The target is a MarR-family DNA-binding transcriptional regulator from Thermomonosporaceae: MGNFGIDDLKLYGPMEEWPVGRLFAAASRLAGPVVWRIVEKHGISPAGYFLLRLLIVEDGLRPGEVAKRLHVTPATVTSVVDTLERNGHVRREPSYRDRRGVMLRITDSGRELLAEKAEPIGRDLGRLYDVADPEDVEAVRRFLLRLIQRLENYPHDNDLHDDNDDDEEAEGDGA

The starting design is a 73-residue minibinder: SELSELYKAFFKGNDVLFDLWSQGGKGFTKEDLEELEEHLEDVIRRAKKLGKKKILMLASDQLEEVREKIKKL

Predicted starting complex, target first:
Amino acid sequence: MGNFGIDDLKLYGPMEEWPVGRLFAAASRLAGPVVWRIVEKHGISPAGYFLLRLLIVEDGLRPGEVAKRLHVTPATVTSVVDTLERNGHVRREPSYRDRRGVMLRITDSGRELLAEKAEPIGRDLGRLYDVADPEDVEAVRRFLLRLIQRLENYPHDNDLHDDNDDDEEAEGDGA
Amino acid sequence: SELSELYKAFFKGNDVLFDLWSQGGKGFTKEDLEELEEHLEDVIRRAKKLGKKKILMLASDQLEEVREKIKKL
Repeated sequence: MGNFGIDDLKLYGPMEEWPVGRLFAAASRLAGPVVWRIVEKHGISPAGYFLLRLLIVEDGLRPGEVAKRLHVTPATVTSVVDTLERNGHVRREPSYRDRRGVMLRITDSGRELLAEKAEPIGRDLGRLYDVADPEDVEAVRRFLLRLIQRLENYPHDNDLHDDNDDDEEAEGDGA
Repeated sequence: SELSELYKAFFKGNDVLFDLWSQGGKGFTKEDLEELEEHLEDVIRRAKKLGKKKILMLASDQLEEVREKIKKL
């Protein structure tokens, strides 16, 4: 997909005629910068916000696990954790069972920060997505639920071993 | 721990509020709101037991808002 410039929108005819899959893809790409701005407006980085939310559910994750879950680079996780730790919201703990491993834990200060930010951010994001007429809400819900279920059940790349040089095999599915 | 479970319950309530706000503004059922009401009442009881004043205040404001929405249905 790449670029959502004006030319991309015009190449496929008027947006009202686009199939649902293309509309979803376009909305997803357009939403990212807006969500980023909304979260930042409340004084917390988006990666920091979602990292804290993740640790609320699963405290004690390794940085690599966080990077995978949030779809960000390990360097991004390191930078965000450094900031959160400096501010007292997260701490790194060494693992006694794994000398090389560190675990990321949310502190009480981090829980309080997240509690303070979650509702106003949720209200702004809710308003952002509150665009369906009432009679359409159930249809949209069904579409999104079925799509999420299909995406969650999509086979993982069986060759995802971080193999170098072997990535040139013709898989044909991209990523 | 009881504190970890309190925060999990509080954030579950926030997720439900986000869902309701995102459903076209007015797509809430009364049952959805009553379920959220009961959940928030439980969060408030736990926050009071654990002395967590900030969570108590936030959940109480959320509960008042949910009750107002129920009245308008």

The site is mostly helical. Target I56, L114, A115, A118, G122 and L125 offer a nonpolar surface, bordered by charged residues such as R53, R111, E119 and R123. The binder faces it with helices 1 and 3. All structures and outcomes here come from computational prediction of the interface, and none is measured.

## Mutant 1: K8R

Does swapping one positive side chain for another on helix 1 matter?

Result: K8R is predicted to be harmless, and the start remains the running best. Lysine grazes target I56 and V57, whereas arginine hydrogen-bonds to the V57 backbone. Binder K54 also pairs with target E116, without net benefit.

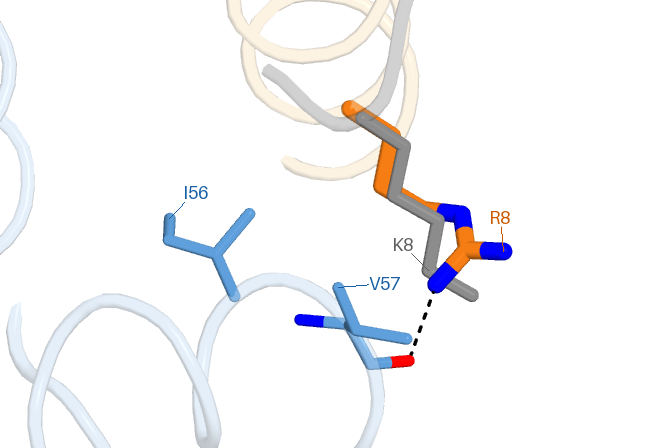
K8R beside target I56 and V57, with the old side chain gray, the new one orange and target residues blue. Only one of the repeated predictions is pictured each time, with dashes for its possible hydrogen bonds; some don't hold up in repeat predictions, and the text doesn't count them.

## Mutant 2: F11P

What does proline do midway along helix 1?

Result: F11P is strongly disfavored by the calculation. Phenylalanine rests against target I56, L114, A115 and A118, while the mutant cannot be placed reliably. Proline probably both empties this patch and disturbs the helix.

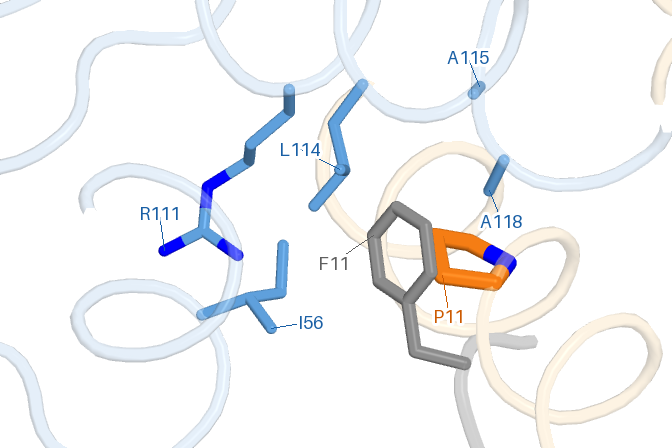
F11P with target I56, L114, A115 and A118.

## Mutant 3: F11V

Can valine stand in for the same ring?

Result: F11V is predicted to destabilize the complex. No trustworthy binding arrangement emerges. Valine is nonpolar, but likely too short to cover the patch.

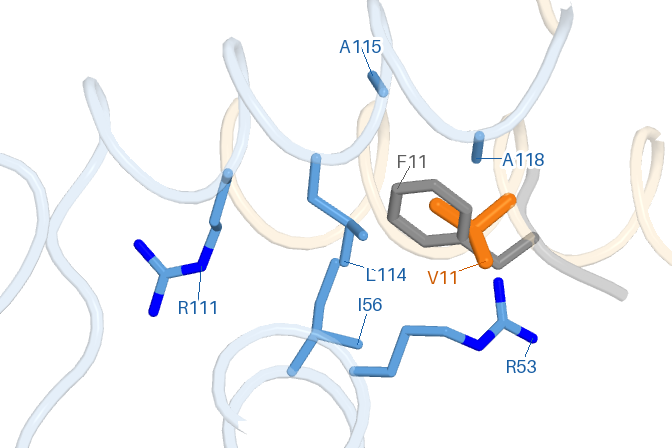
F11V with target I56, L114, A115 and A118.

## Mutant 4: F18L and E65F

What if helix 1 loses a ring and helix 3 gains one?

Result: The modelled interface deteriorates, and the binder's placement becomes uncertain. F18 covers target G122, L125, G126 and Y129, where the glycines leave room for a ring. Binder E65 forms a salt bridge with target R123. Either mutation could be responsible.

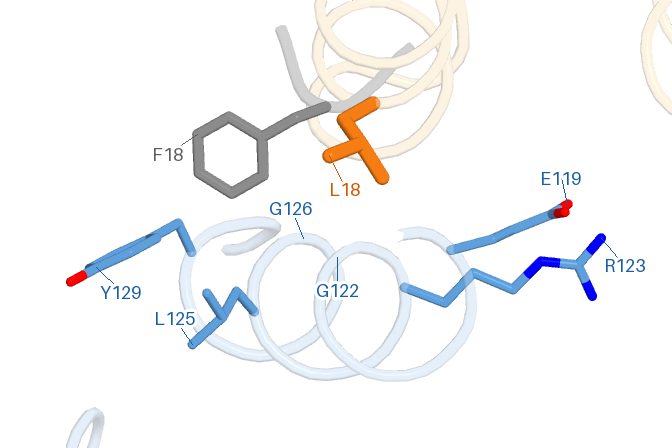
F18L with target G122, L125, G126 and Y129.

## Mutant 5: Q62N and E65A

How do two shorter side chains on helix 3 fare?

Result: The pair is predicted to be harmful. Q62 hydrogen-bonds to target E119, and binder E65 pairs with target R123. Shorter replacements may not reach, but the mutant gives no dependable structure to check.

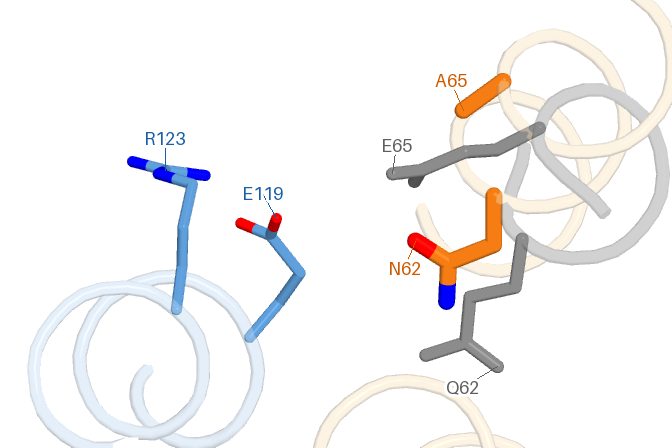
Q62N and E65A opposite target E119 and R123.

## Mutant 6: Y7F and F11Q

What happens on helix 1 when Y7 loses its hydroxyl and position 11 turns polar?

Result: The modelled interface deteriorates sharply, leaving no convincing docked arrangement. In the running best, Y7 lies against target R111. Glutamine plausibly suits the nonpolar patch under binder F11 poorly, though Y7F may contribute.

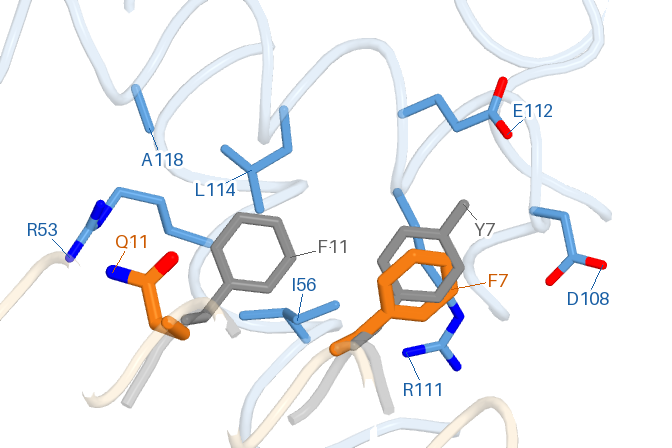
Y7F and F11Q with target I56, R111, L114 and A118.

## Mutant 7: K8N

Does binder position 8 need its charge?

Result: K8N makes little predicted difference and is not kept. Asparagine brushes only target I56. Binder K54 gains a salt bridge to target E116, while binder F11 loses its packing on target A118.

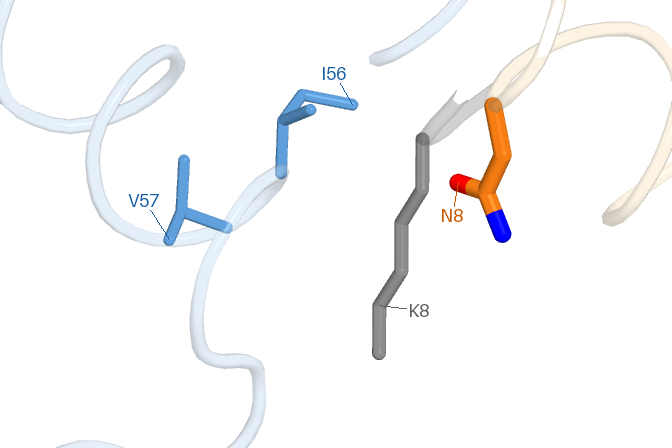
K8N beside target I56 and V57.

## Mutant 8: N14H and D19E

What do a histidine and a longer acid bring to helix 1?

Result: The pair is favored by the calculation and joins the running best. N14 only skims target A118, whereas H14 packs against it and hydrogen-bonds to its backbone. D19 has no steady partner, but E19, one carbon longer, forms a salt bridge with target R141. Binder Q62 loses its hydrogen bond to target E119. Neither mutation can be credited alone.

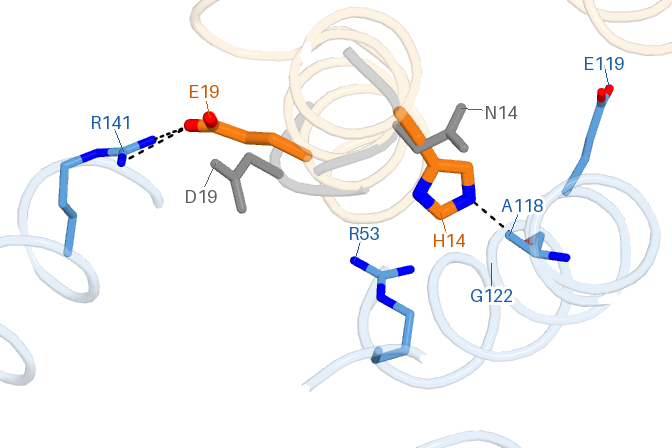
N14H and D19E with target A118 and R141.

## Mutant 9: F10Y

Does a hydroxyl on this helix 1 ring change anything?

Result: F10Y is predicted to stabilize the complex and is carried forward. Both rings lie on target A115, so the benefit may be indirect. Around target E119, binder L58 gains packing and Q62 regains its hydrogen bond, while binder W21 loses contact and E65 no longer holds a like charge nearby.

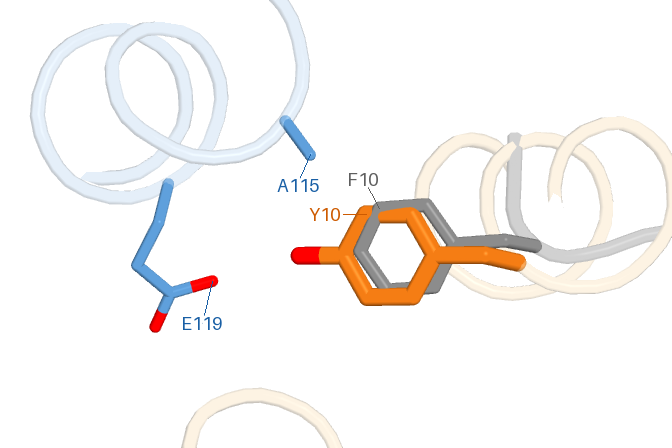
F10Y beside target A115 and E119.

## Mutant 10: Y7E

Can glutamate replace the tyrosine early in helix 1?

Result: Y7E is predicted to be very harmful. Tyrosine leans on target R111 and E112, while the mutant finds no reliable placement. The acid probably cannot supply the ring's broad packing surface.

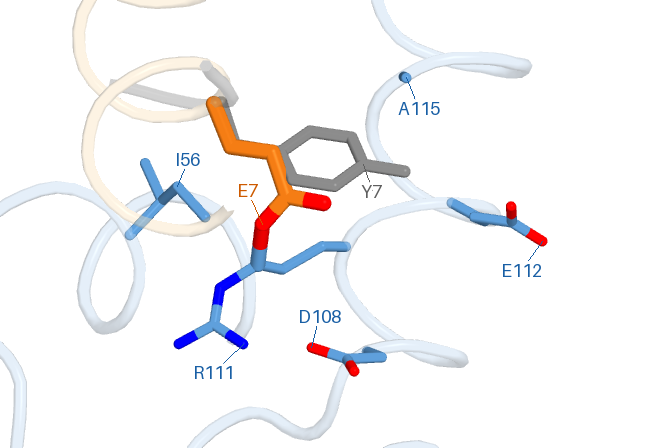
Y7E with target D108, R111 and E112.

## Mutant 11: W21Q and Q62N

What follows from placing smaller amide side chains on helices 1 and 3?

Result: The calculation disfavors the pair. Tryptophan's packing on target G122 and R123 fades to glancing contact, and binder N62 lacks the hydrogen bond to target E119. Added packing by binder F11 and Q23 apparently does not compensate. Each mutation's share is unknown.

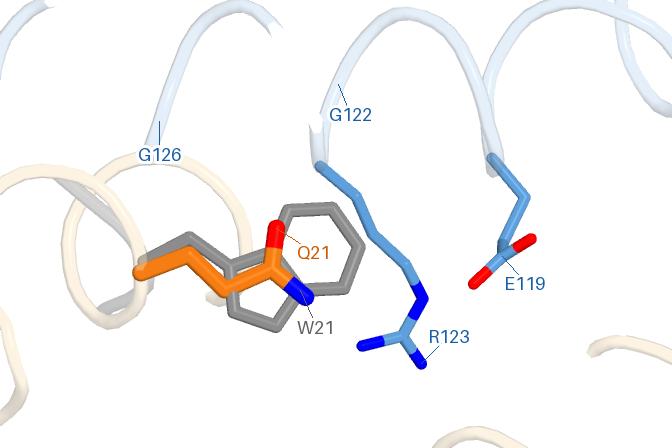
W21Q with target E119, G122, R123 and G126.

## Mutant 12: K26R

Does the loop after helix 1 distinguish arginine from lysine?

Result: K26R is computed to be roughly neutral, so the running best stands. Lysine's salt bridge to target D130 and hydrogen bond to the target A132 backbone disappear. Contact with target P134 persists, and binder Q23 gains packing on target V137.

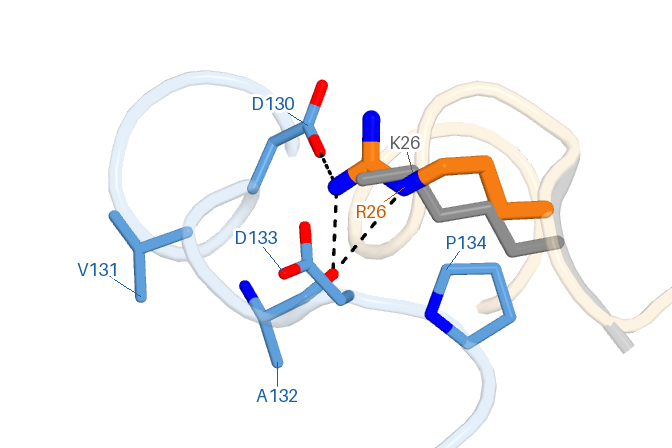
K26R with target D130, A132 and P134.

## Mutant 13: K26E

And if that loop charge is reversed?

Result: With K26E, the modelled interface deteriorates. Glutamate keeps contact with target P134 and loses the same polar contacts as arginine, so their loss alone is an unlikely explanation. A negative charge near target D130 may be the cost.

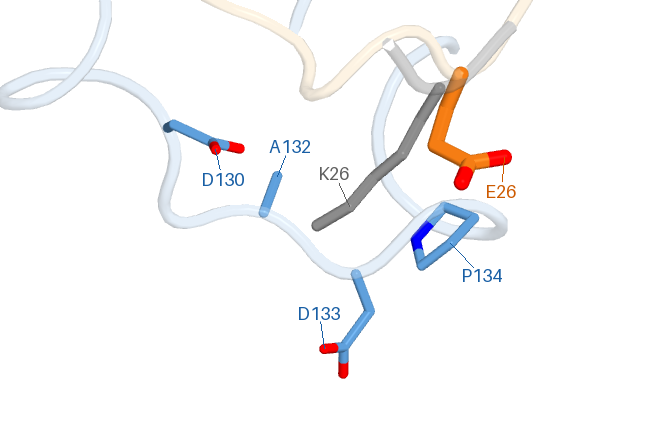
K26E with target D130, D133 and P134.

## Mutant 14: G24V

How does the same loop respond when its glycine at 24 gains a side chain?

Result: G24V is predicted to destabilize the complex. Glycine lightly touches target D130, and valine settles against target V137. However, binder F18, K26 and L58 lose packing on target Y129, P134 and E119, respectively, suggesting that the added bulk shifts the binder.

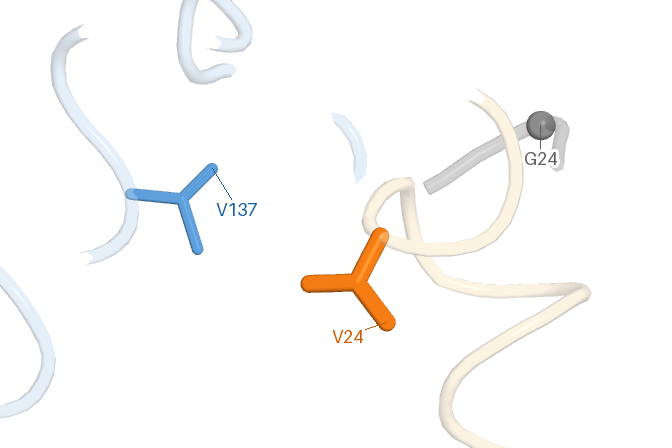
G24V near target V137, with the old binder overlaid on the new pose.

## Mutant 15: Q23R

What does arginine do at the end of helix 1?

Result: The modelled interface improves greatly, and Q23R enters the running best. Glutamine grazes target D130, V137 and R141. Arginine sits near target R141, normally a repulsive pairing. Binder F11 regains packing on target A118, while binder K26 loses it on target P134. These contacts do not explain so large a gain.

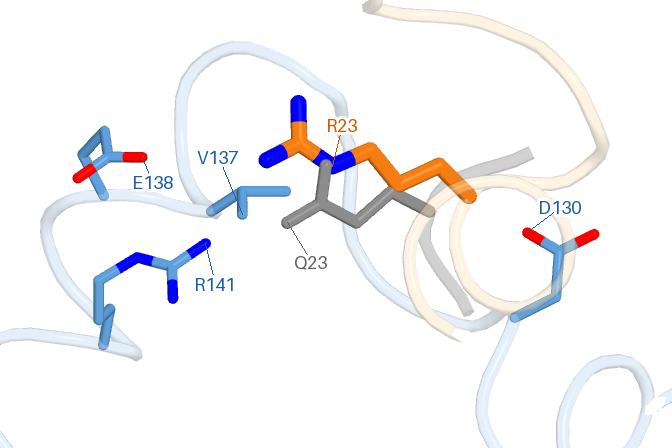
Q23R with target D130, V137, E138 and R141.

## Mutant 16: E65I

Can this acid on helix 3 become nonpolar?

Result: E65I is disfavored by the calculation. The salt bridge to target R123 gives way to a faint touch. Since the mutation comes alone, it suggests that the charge pair contributes.

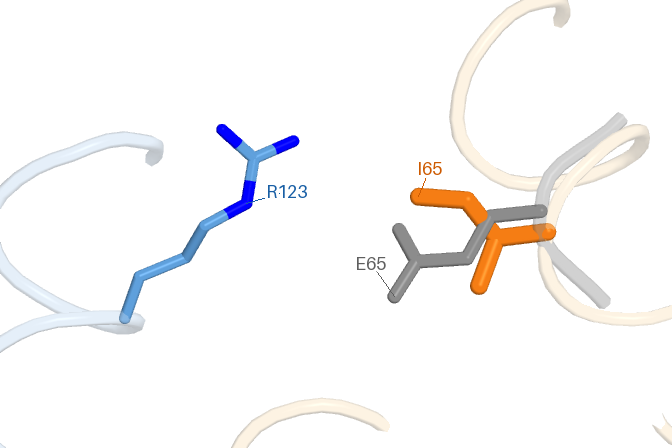
E65I opposite target R123.

## Mutant 17: Y7D

How does a shorter acid fare at binder position 7?

Result: Y7D is predicted to destabilize the complex severely. Aspartate keeps contact with target R111 and even adds a salt bridge, yet binder L3 and F11 lose packing on target D108 and A118, respectively. As with glutamate, charge seems a poor substitute for the ring.

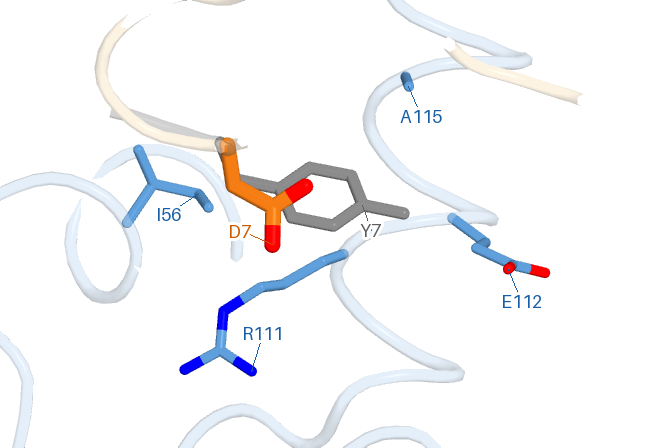
Y7D with target I56, R111, E112 and A115.

## The overall best design

The best design carries F10Y, N14H, D19E and Q23R, and the calculation strongly favors it over the start: SELSELYKAYFKGHDVLFELWSRGGKGFTKEDLEELEEHLEDVIRRAKKLGKKKILMLASDQLEEVREKIKKL

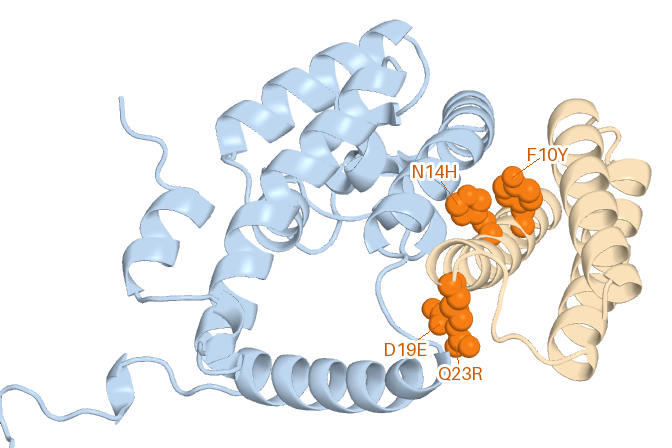
The final complex, with the target pale blue, the binder pale orange and side chains that differ from the start as orange spheres.

What does this target want? The predictions favor an aromatic face on binder helix 1: Y7 on target R111, Y10 on target A115, F11 on the patch around target I56 and L114, and F18 and W21 around target G122. The evidence for keeping a ring is most direct at positions 7 and 11, since 18 and 21 change only alongside other mutations.

Around that face, the favored design has polar side chains long enough to reach partners. Binder D15, E19, K54 and E65 pair with target R53, R141, E116 and R123, respectively, while binder H14 and Q62 hydrogen-bond to the target's A118 backbone and E119. Arginine is favored at binder position 23 for unclear reasons, and position 8 tolerates both replacements tried.

In the binder, the predictions argue against acids at 7 or 26, proline or valine at 11, valine at 24 and isoleucine at 65. They favor preserving the aromatic packing over trading it for a new salt bridge.